User: The target is a WYL domain-containing protein from Arcobacteraceae, and the binder is a 63-residue minibinder.
Target sequence: MKDLIIAAIDNKNVVEFTYKNDLRVVEPFVIGVTSTGKIALRAYQVGGNSSDSNTIGWKLFTLDKMNNLRVTIDNFTGVREHYNPNDSALNPIYARV
Starting binder: MSRVERVYRRGSVLIIEIEVESEREAVRLSNEYKRKYRREGRKPDFIFELDSSGRVVLIILVR

Computed backbone of the complex, before any changes:
Amino acid sequence: MKDLIIAAIDNKNVVEFTYKNDLRVVEPFVIGVTSTGKIALRAYQVGGNSSDSNTIGWKLFTLDKMNNLRVTIDNFTGVREHYNPNDSALNPIYARV
Amino acid sequence: MSRVERVYRRGSVLIIEIEVESEREAVRLSNEYKRKYRREGRKPDFIFELDSSGRVVLIILVR
């Protein structure tokens, strides 16, 4: 899963996956390691389902809860307000936009 | 070992579907196809679908 997400970041492709029970459609920006040692994806969610309100915006997804990953042909610009390429929640960073 | 599952056209788009054993191999193969078609002045698009068994279906779209 990590290798496909790195490729999607490098190519600026929109990705889809199930996170917990919700489909997520996201622009992947940063992949790295959290302070608890988990691999996580910082992404801007642009679509999908959520029972939990704030569907659109910056999210942090741990890879161990992601399923059914699909890298799409949809391209994104890599420009989003409040993007922090030096995301302090992630160290080391494996790839970023 | 041949991994090409299907090759067909939909309109003017050539579609190549390949079942690949791993993510790393899928990425490597996509880069190989990218270089191939770039030499011909074309830019392919790629879809990667990761299944529950850890296999990847790589879908190559060439316009």
């Amino acid at each position: 899963m990590k290798d496909l997400i790195i490729a999607a970041i490098d190519n600026k492709n929109v990705v889809e996956f199930t996170y917990k029970n919700d489909l997520r459609v996201v622009e992947p920006f940063v992949i790295g390691v959290t302070s608890t040692g988990k691999i996580a994806l910082r992404a801007y969610q642009v679509g999908g389902n959520s029972s939990d309100s704030n569907t659109i915006g910056w999210k942090l997804f741990t890879l161990d809860k992601m399923n059914n990953l699909r890298v799409t042909i949809d391209n994104f610009t890599g420009v989003r307000e409040h993007y922090n390429p030096n995301d302090s929640a992630l160290n080391p960073i494996y790839a970023r936009v | 070992m041949s991994r090409v599952e299907r090759v067909y056209r939909r309109g003017s788009v050539l579609i190549i579907e390949i079942e690949v054993e791993s993510e790393r191999e899928a990425v490597r193969l996509s880069n190989e196809y990218k270089r191939k078609y770039r030499r011909e002045g074309r830019k392919p698009d790629f879809i990667f679908e990761l299944d529950s068994s850890g296999r990847v279906v790589l879908i190559i779209l060439v316009r």
The structures here are computed models, and every change in binding is a model's prediction rather than something observed. Trial 1 is V20A, in a binder loop. Would you keep the variant or drop it?

Advisor: Keep it; binding is predicted to improve by a large margin, so Ala20 is carried forward. The contacts don't really explain why. Neither Val20 nor Ala20 touches the target, and the changes lie elsewhere. The backbone of the binder's Ser52 gains a hydrogen bond to the target's Asn68. The binder's Glu23 stops hydrogen bonding to the backbone of the target's Asp3 and Leu4, though it keeps its bond to the backbone of Met1. Glu23 also no longer sits close to Asp3, which carries the same negative charge, and that may help.

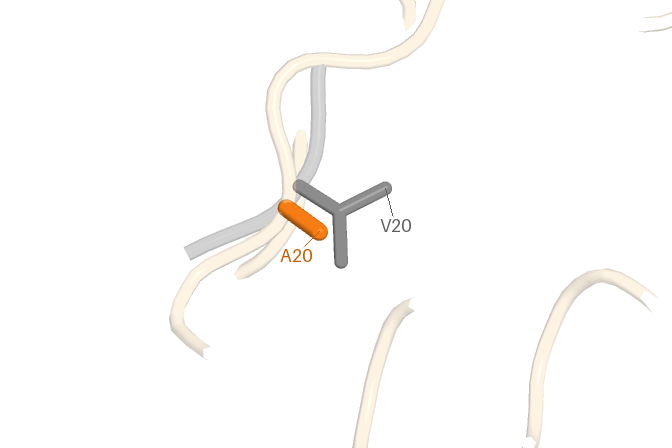
Close-up of V20A, with the old side chain in gray and the new one in orange; target residues are drawn in blue in these views, but none is close enough to appear here. Each close-up shows one of several predicted models, with close polar atoms joined by dashes; a bond that most other predictions lack is treated as absent in the text.

User: Trial 2 is L50V, on strand 3 of the binder. Is binding better after this mutation, or not?

Advisor: Not better; it is predicted to be worse, so Leu50 stays. In the best design so far, Leu50 rests against the target's Met1 while its backbone pairs with the backbone of the target's Leu69. Val50 keeps the backbone pairing but loses the contact with Met1. Valine is just as greasy but shorter, so the likely cost is reach.

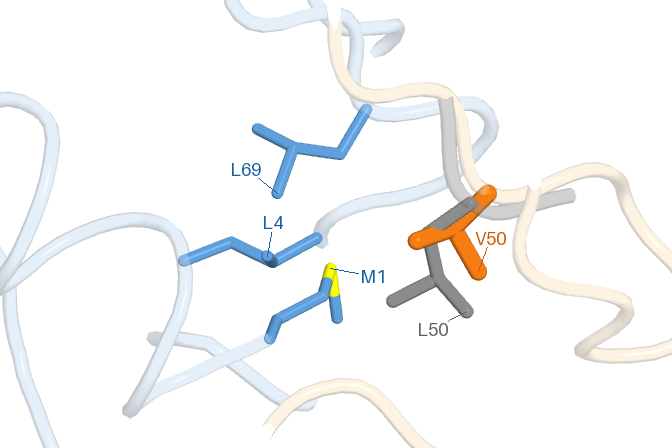
Close-up of L50V, with the target's Met1, Leu4 and Leu69.

User: Trial 3 is F46Y, also on strand 3. Is it a gain-of-affinity substitution?

Advisor: No, it is predicted to reduce affinity, and by a lot, so Phe46 stays. Phe46 makes only slight contact with the target's Val71, Thr72 and Ile73. Tyr46 instead forms hydrogen bonds to the target's Asn11 and Asn13, which looks like a gain on paper. The contacts therefore don't account for the drop. One possibility is that the added polar group is poorly suited to this spot, but the lesson that holds is simpler: new hydrogen bonds don't guarantee tighter predicted binding.

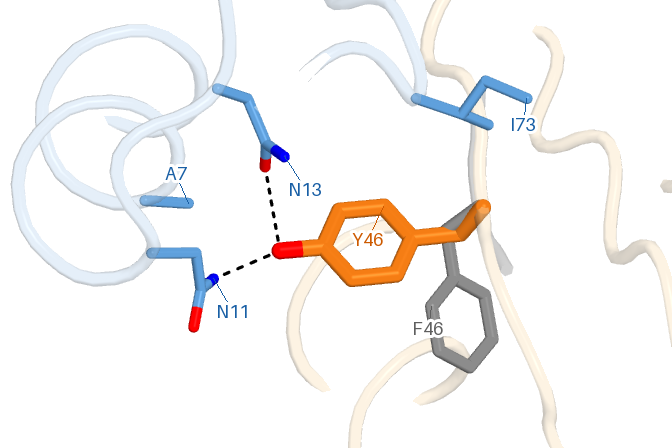
Close-up of F46Y, with the target's Ala7, Asn11, Asn13 and Ile73.

User: Trial 4 is R24E, on helix 1 of the binder. If we swap in this variant, does the binder hold onto the target any differently?

Advisor: Yes, it is expected to lose some of its hold, so Arg24 stays. Arg24 forms a salt bridge with the target's Asp3. Glu24 leaves only a faint contact with that residue. The mutation replaces a positive charge with a negative one facing a negative partner, so losing the salt bridge is the probable reason.

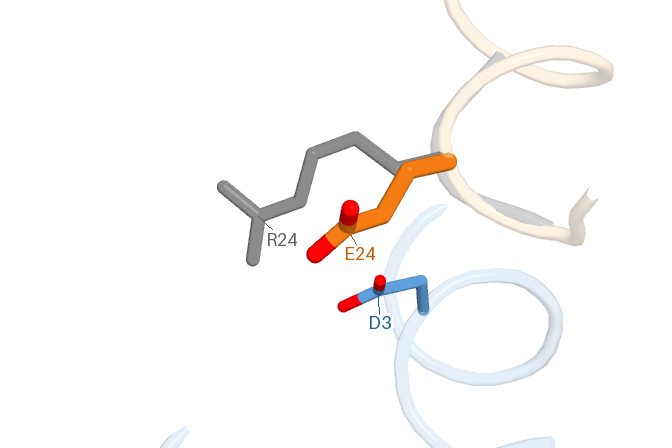
Close-up of R24E, with the target's Asp3.

User: Trial 5 is E23D, next door on helix 1. How does this variant bind the target compared with the best design so far?

Advisor: It is predicted to bind about as well, so there is no gain to carry forward and Glu23 stays. Glu23 hydrogen bonds to the backbone of the target's Met1 and rests against Met1 and Leu4. Asp23 keeps the hydrogen bond and the contact with Leu4, losing only the one with the Met1 side of the surface. Aspartate carries the same charge on a shorter side chain, which probably explains why so little changes.

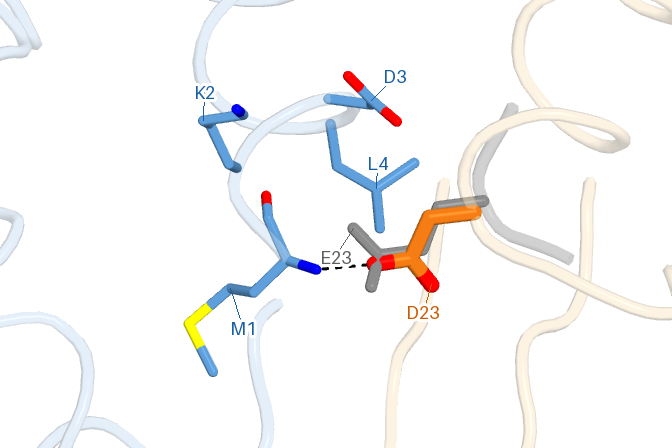
Close-up of E23D, with the target's Met1, Lys2, Asp3 and Leu4.

User: Trial 6 is R24Y, returning to the helix 1 position that faces the target's Asp3. Would you keep it or drop it?

Advisor: Drop it; binding is predicted to suffer badly. As with R24E, the salt bridge to the target's Asp3 disappears and only a faint contact remains. Tyrosine is uncharged at this position, so it cannot replace arginine's attraction to Asp3. Yet Tyr24 is predicted to do more harm than Glu24, so charge alone doesn't explain the size of the loss, and the contacts don't show what else is involved.

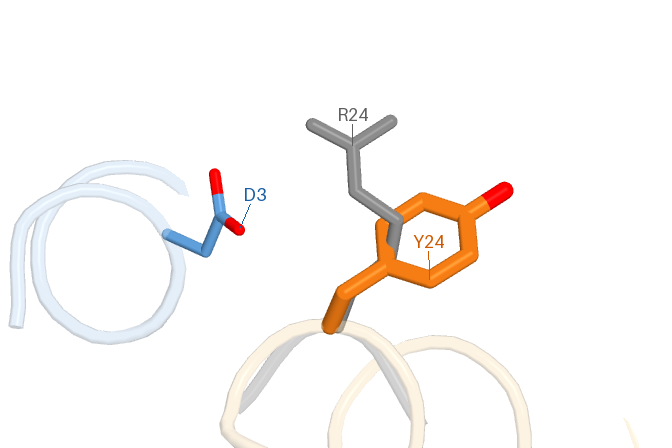
Close-up of R24Y, with the target's Asp3.

User: Trial 7 is S52P, in the loop after strand 3. Is binding better with it, or not?

Advisor: Not better; it is predicted to be far worse, so Ser52 stays. The backbone of Ser52 hydrogen bonds to the target's Asn68. Pro52 loses that bond and simply leans against Asn68 instead. Proline's ring restricts the backbone, so a plausible reading is that this loop tolerates the stiffness poorly.

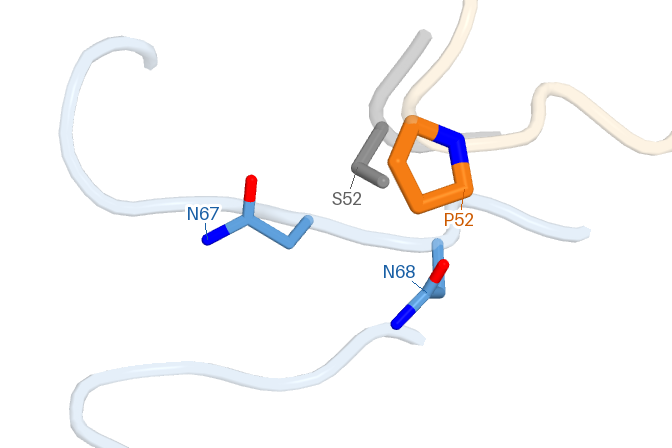
Close-up of S52P, with the target's Asn67 and Asn68.

User: Trial 8 is L61F, on strand 4 of the binder. Is this a gain-of-affinity substitution?

Advisor: No, affinity is predicted to fall sharply, and Leu61 stays. Leu61 only grazes the target's Ile73, and Phe61 does the same, so the contacts don't explain the loss. Phenylalanine is bulkier, and it may simply be too large for its surroundings.

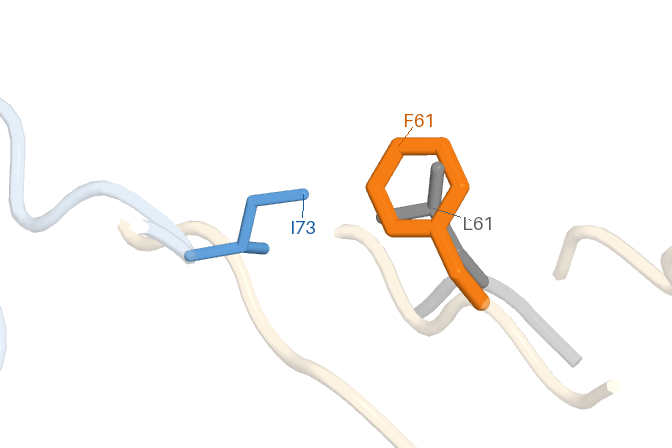
Close-up of L61F, with the target's Ile73.

User: Trial 9 is E49R, on strand 3. Does swapping it in change how the binder holds the target?

Advisor: Yes, the binder is predicted to lose much of its hold, so Glu49 stays. Glu49 lies against the target's Arg70 and forms a salt bridge with it. The model cannot place the E49R variant reliably, so its own contacts can't be read. Still, the mutation sets a positive charge where the target is already positive, and repulsion in place of attraction is the likely problem.

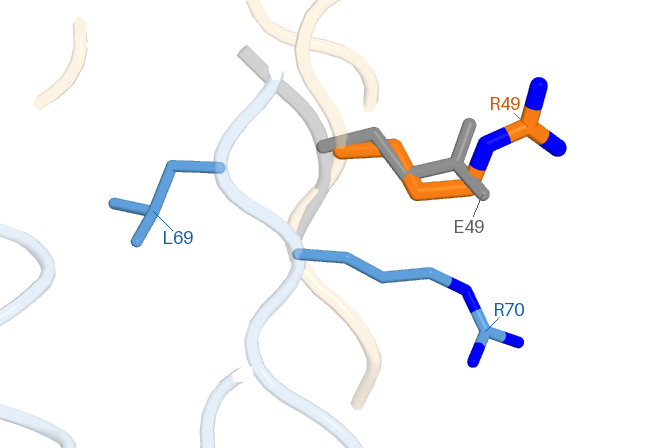
Close-up of E49R, the variant laid onto the earlier design's pose, with the target's Leu69 and Arg70.

User: Trial 10 is L61A, so strand 4 again, this time with a small side chain. How does it bind compared with the best design so far?

Advisor: Much more weakly, according to the prediction, so Leu61 stays once more. Ala61 gives up the slight contact with the target's Ile73, but that contact seems too small to account for such a large drop. Taken with L61F, the result suggests that leucine's size matters here, since both a larger and a smaller side chain are predicted to hurt.

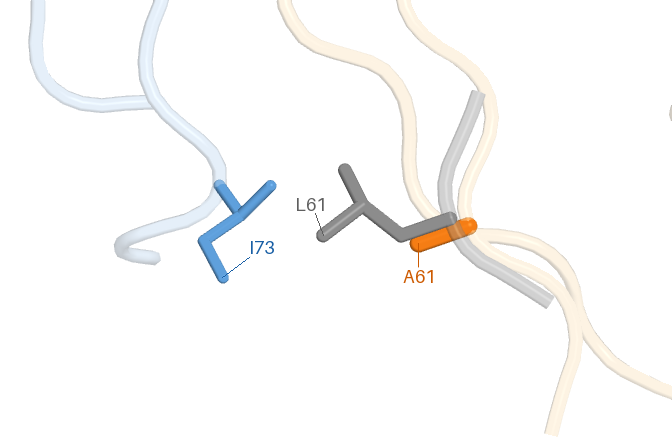
Close-up of L61A, with the target's Ile73.

User: Trial 11 is V27L, on helix 1. Would you keep the variant or drop it?

Advisor: Keep it; binding is predicted to improve, and Leu27 joins Ala20 in the best design so far. Val27 makes only light contact with the target's Asp3, Leu4 and Ala7. Leu27 settles firmly against all three. Glu23 of the binder also regains a hydrogen bond to the backbone of the target's Leu4. The longer hydrophobic side chain probably helps by covering more of this patch.

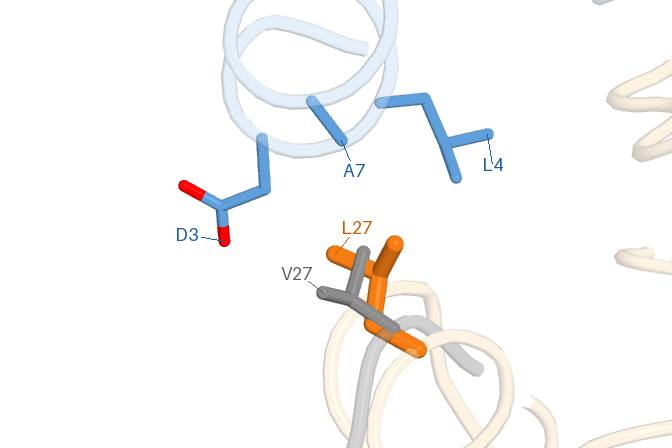
Close-up of V27L, with the target's Asp3, Leu4 and Ala7.

User: Trial 12 is F48N, on strand 3. Better binding, or not?

Advisor: Not better; the prediction is far worse, so Phe48 stays. Phe48 rests against the target's Leu4 and Val71, and its backbone pairs with the backbone of Val71. The model finds no dependable placement for the variant, so there are no new contacts to compare. Asparagine is smaller and polar, a poor match for two hydrophobic neighbors, and that is the likely cause.

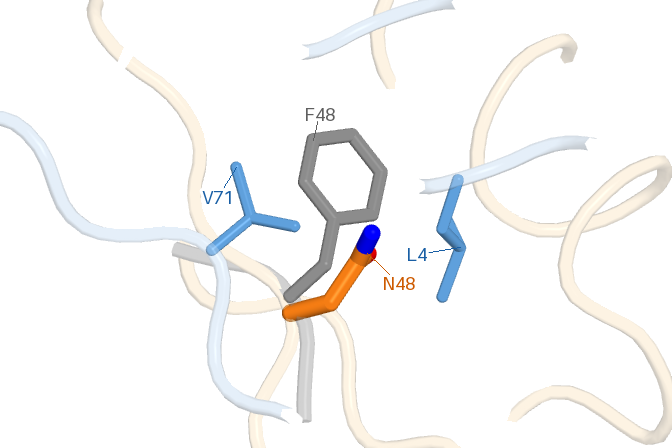
Close-up of F48N, the variant laid onto the earlier design's pose, with the target's Leu4 and Val71.

User: Trial 13 is E40M, toward the far end of helix 1. Is it a gain-of-affinity substitution?

Advisor: No, affinity is predicted to stay about the same, so Glu40 is left in place. Neither Glu40 nor Met40 touches the target. Trading a charged side chain for a hydrophobic one probably matters little here because the position lies outside the interface.

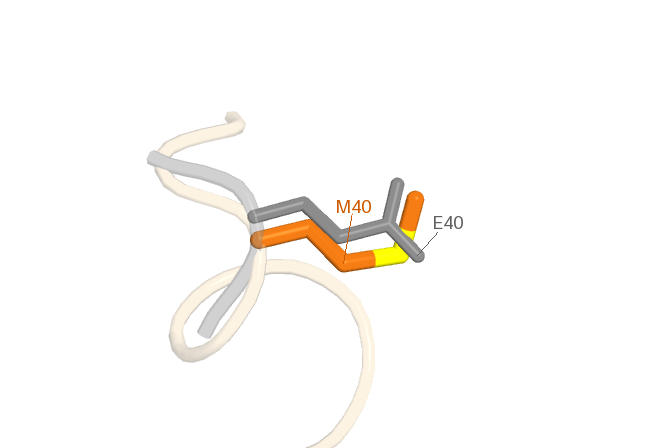
Close-up of E40M, with no target residue close enough to be drawn.

User: Trial 14 is V57K, on strand 4. Does the binder hold the target any differently with it?

Advisor: Not really; the predicted hold is about the same, and Val57 stays. Neither side chain at position 57 reaches the target, but contacts shift elsewhere. The binder's Glu23 gains a hydrogen bond to the backbone of the target's Asp3, though it again sits near that residue's like charge. Leu50 gains contact with the target's Leu69, while Ser52 loses its backbone bond to Asn68. These gains and losses may roughly cancel. They also suggest that losing the Ser52 bond need not be ruinous by itself, so it may not be the whole story behind S52P.

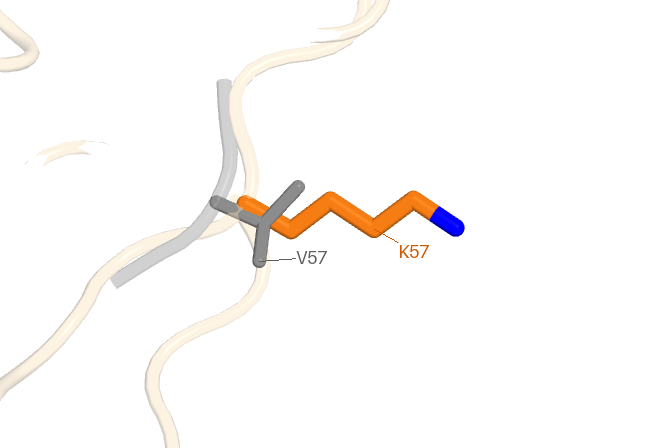
Close-up of V57K, with no target residue close enough to be drawn.

User: Trial 15 is I47F, on strand 3. How does this variant bind compared with the best design so far?

Advisor: Far more weakly, by prediction, so Ile47 stays. Ile47 nestles against the target's Arg70 and Ile73. With Phe47, the model can't settle on a trustworthy placement. Phenylalanine is also hydrophobic, so greasiness alone isn't enough; its larger ring may not fit in the space isoleucine fills.

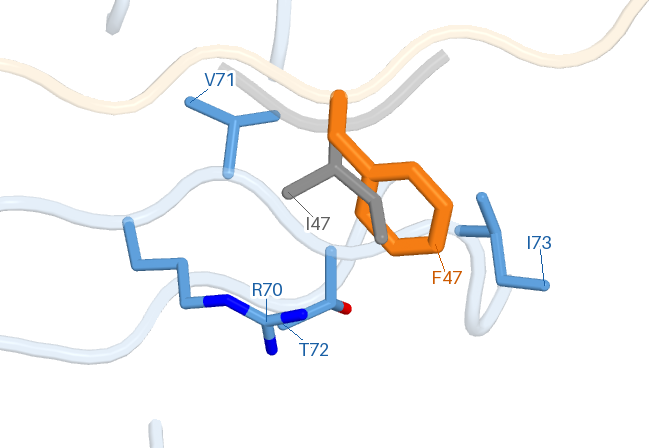
Close-up of I47F, with the target's Arg70, Val71, Thr72 and Ile73.

User: Trial 16 is I47D, at the same position. Keep it or drop it?

Advisor: Drop it; binding is predicted to suffer severely. Again the model gives no reliable placement for the variant. Aspartate might seem attractive beside the target's positively charged Arg70, but it is small and charged, and it probably makes a poor substitute for isoleucine against Ile73.

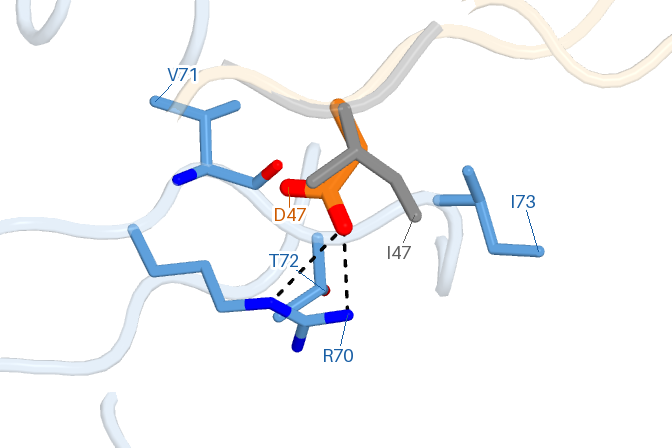
Close-up of I47D, with the target's Arg70, Val71, Thr72 and Ile73.

User: Which design is the overall best, then?

Advisor: It is the starting binder with V20A/V27L, predicted to bind far better than the start.
Final binder: MSRVERVYRRGSVLIIEIEAESEREALRLSNEYKRKYRREGRKPDFIFELDSSGRVVLIILVR

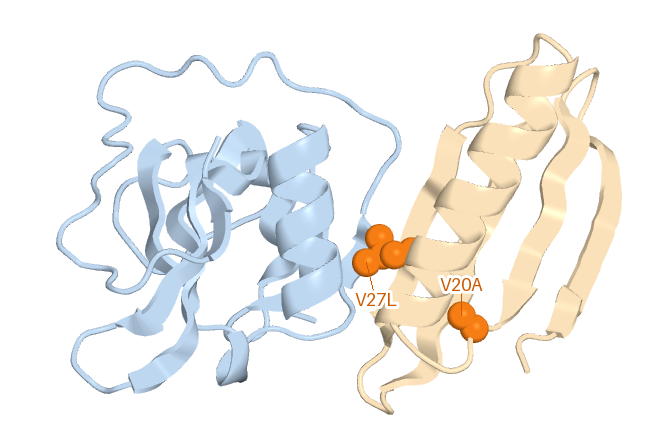
The whole final complex, with the target in pale blue, the binder in pale orange, and the side chains that differ from the start as orange spheres.

User: What does this target want from a binder?

Advisor: The predictions favor a helix and a strand working together, with charges matched and hydrophobic side chains of the right size.

On helix 1, position 24 favors arginine, which pairs with the target's Asp3; glutamate and tyrosine both lose that salt bridge. Position 23 accepts either glutamate or aspartate, each able to bond to the backbone of Met1. Position 27 favors leucine over valine, for fuller contact with Asp3, Leu4 and Ala7.

On strand 3, position 49 favors a negative charge facing the target's Arg70, and a positive one should be avoided. Position 48 favors a large hydrophobic side chain against Leu4 and Val71, not a small polar one. Position 47 favors isoleucine: both the bulkier phenylalanine and the charged aspartate are predicted to fail. Position 50 favors leucine, long enough to reach Met1. Asp45 touches Ile73, but no trial tests it.

Other positions call for caution. Proline is best avoided at 52. Phe46 and Leu61 barely meet the target, yet every mutation tried there is predicted to be costly, for reasons the contacts don't show. V20A helps without touching the target, and its cause remains open. Positions 40 and 57 appear tolerant of the one change tried at each, so they offer freedom but no evident gain in affinity.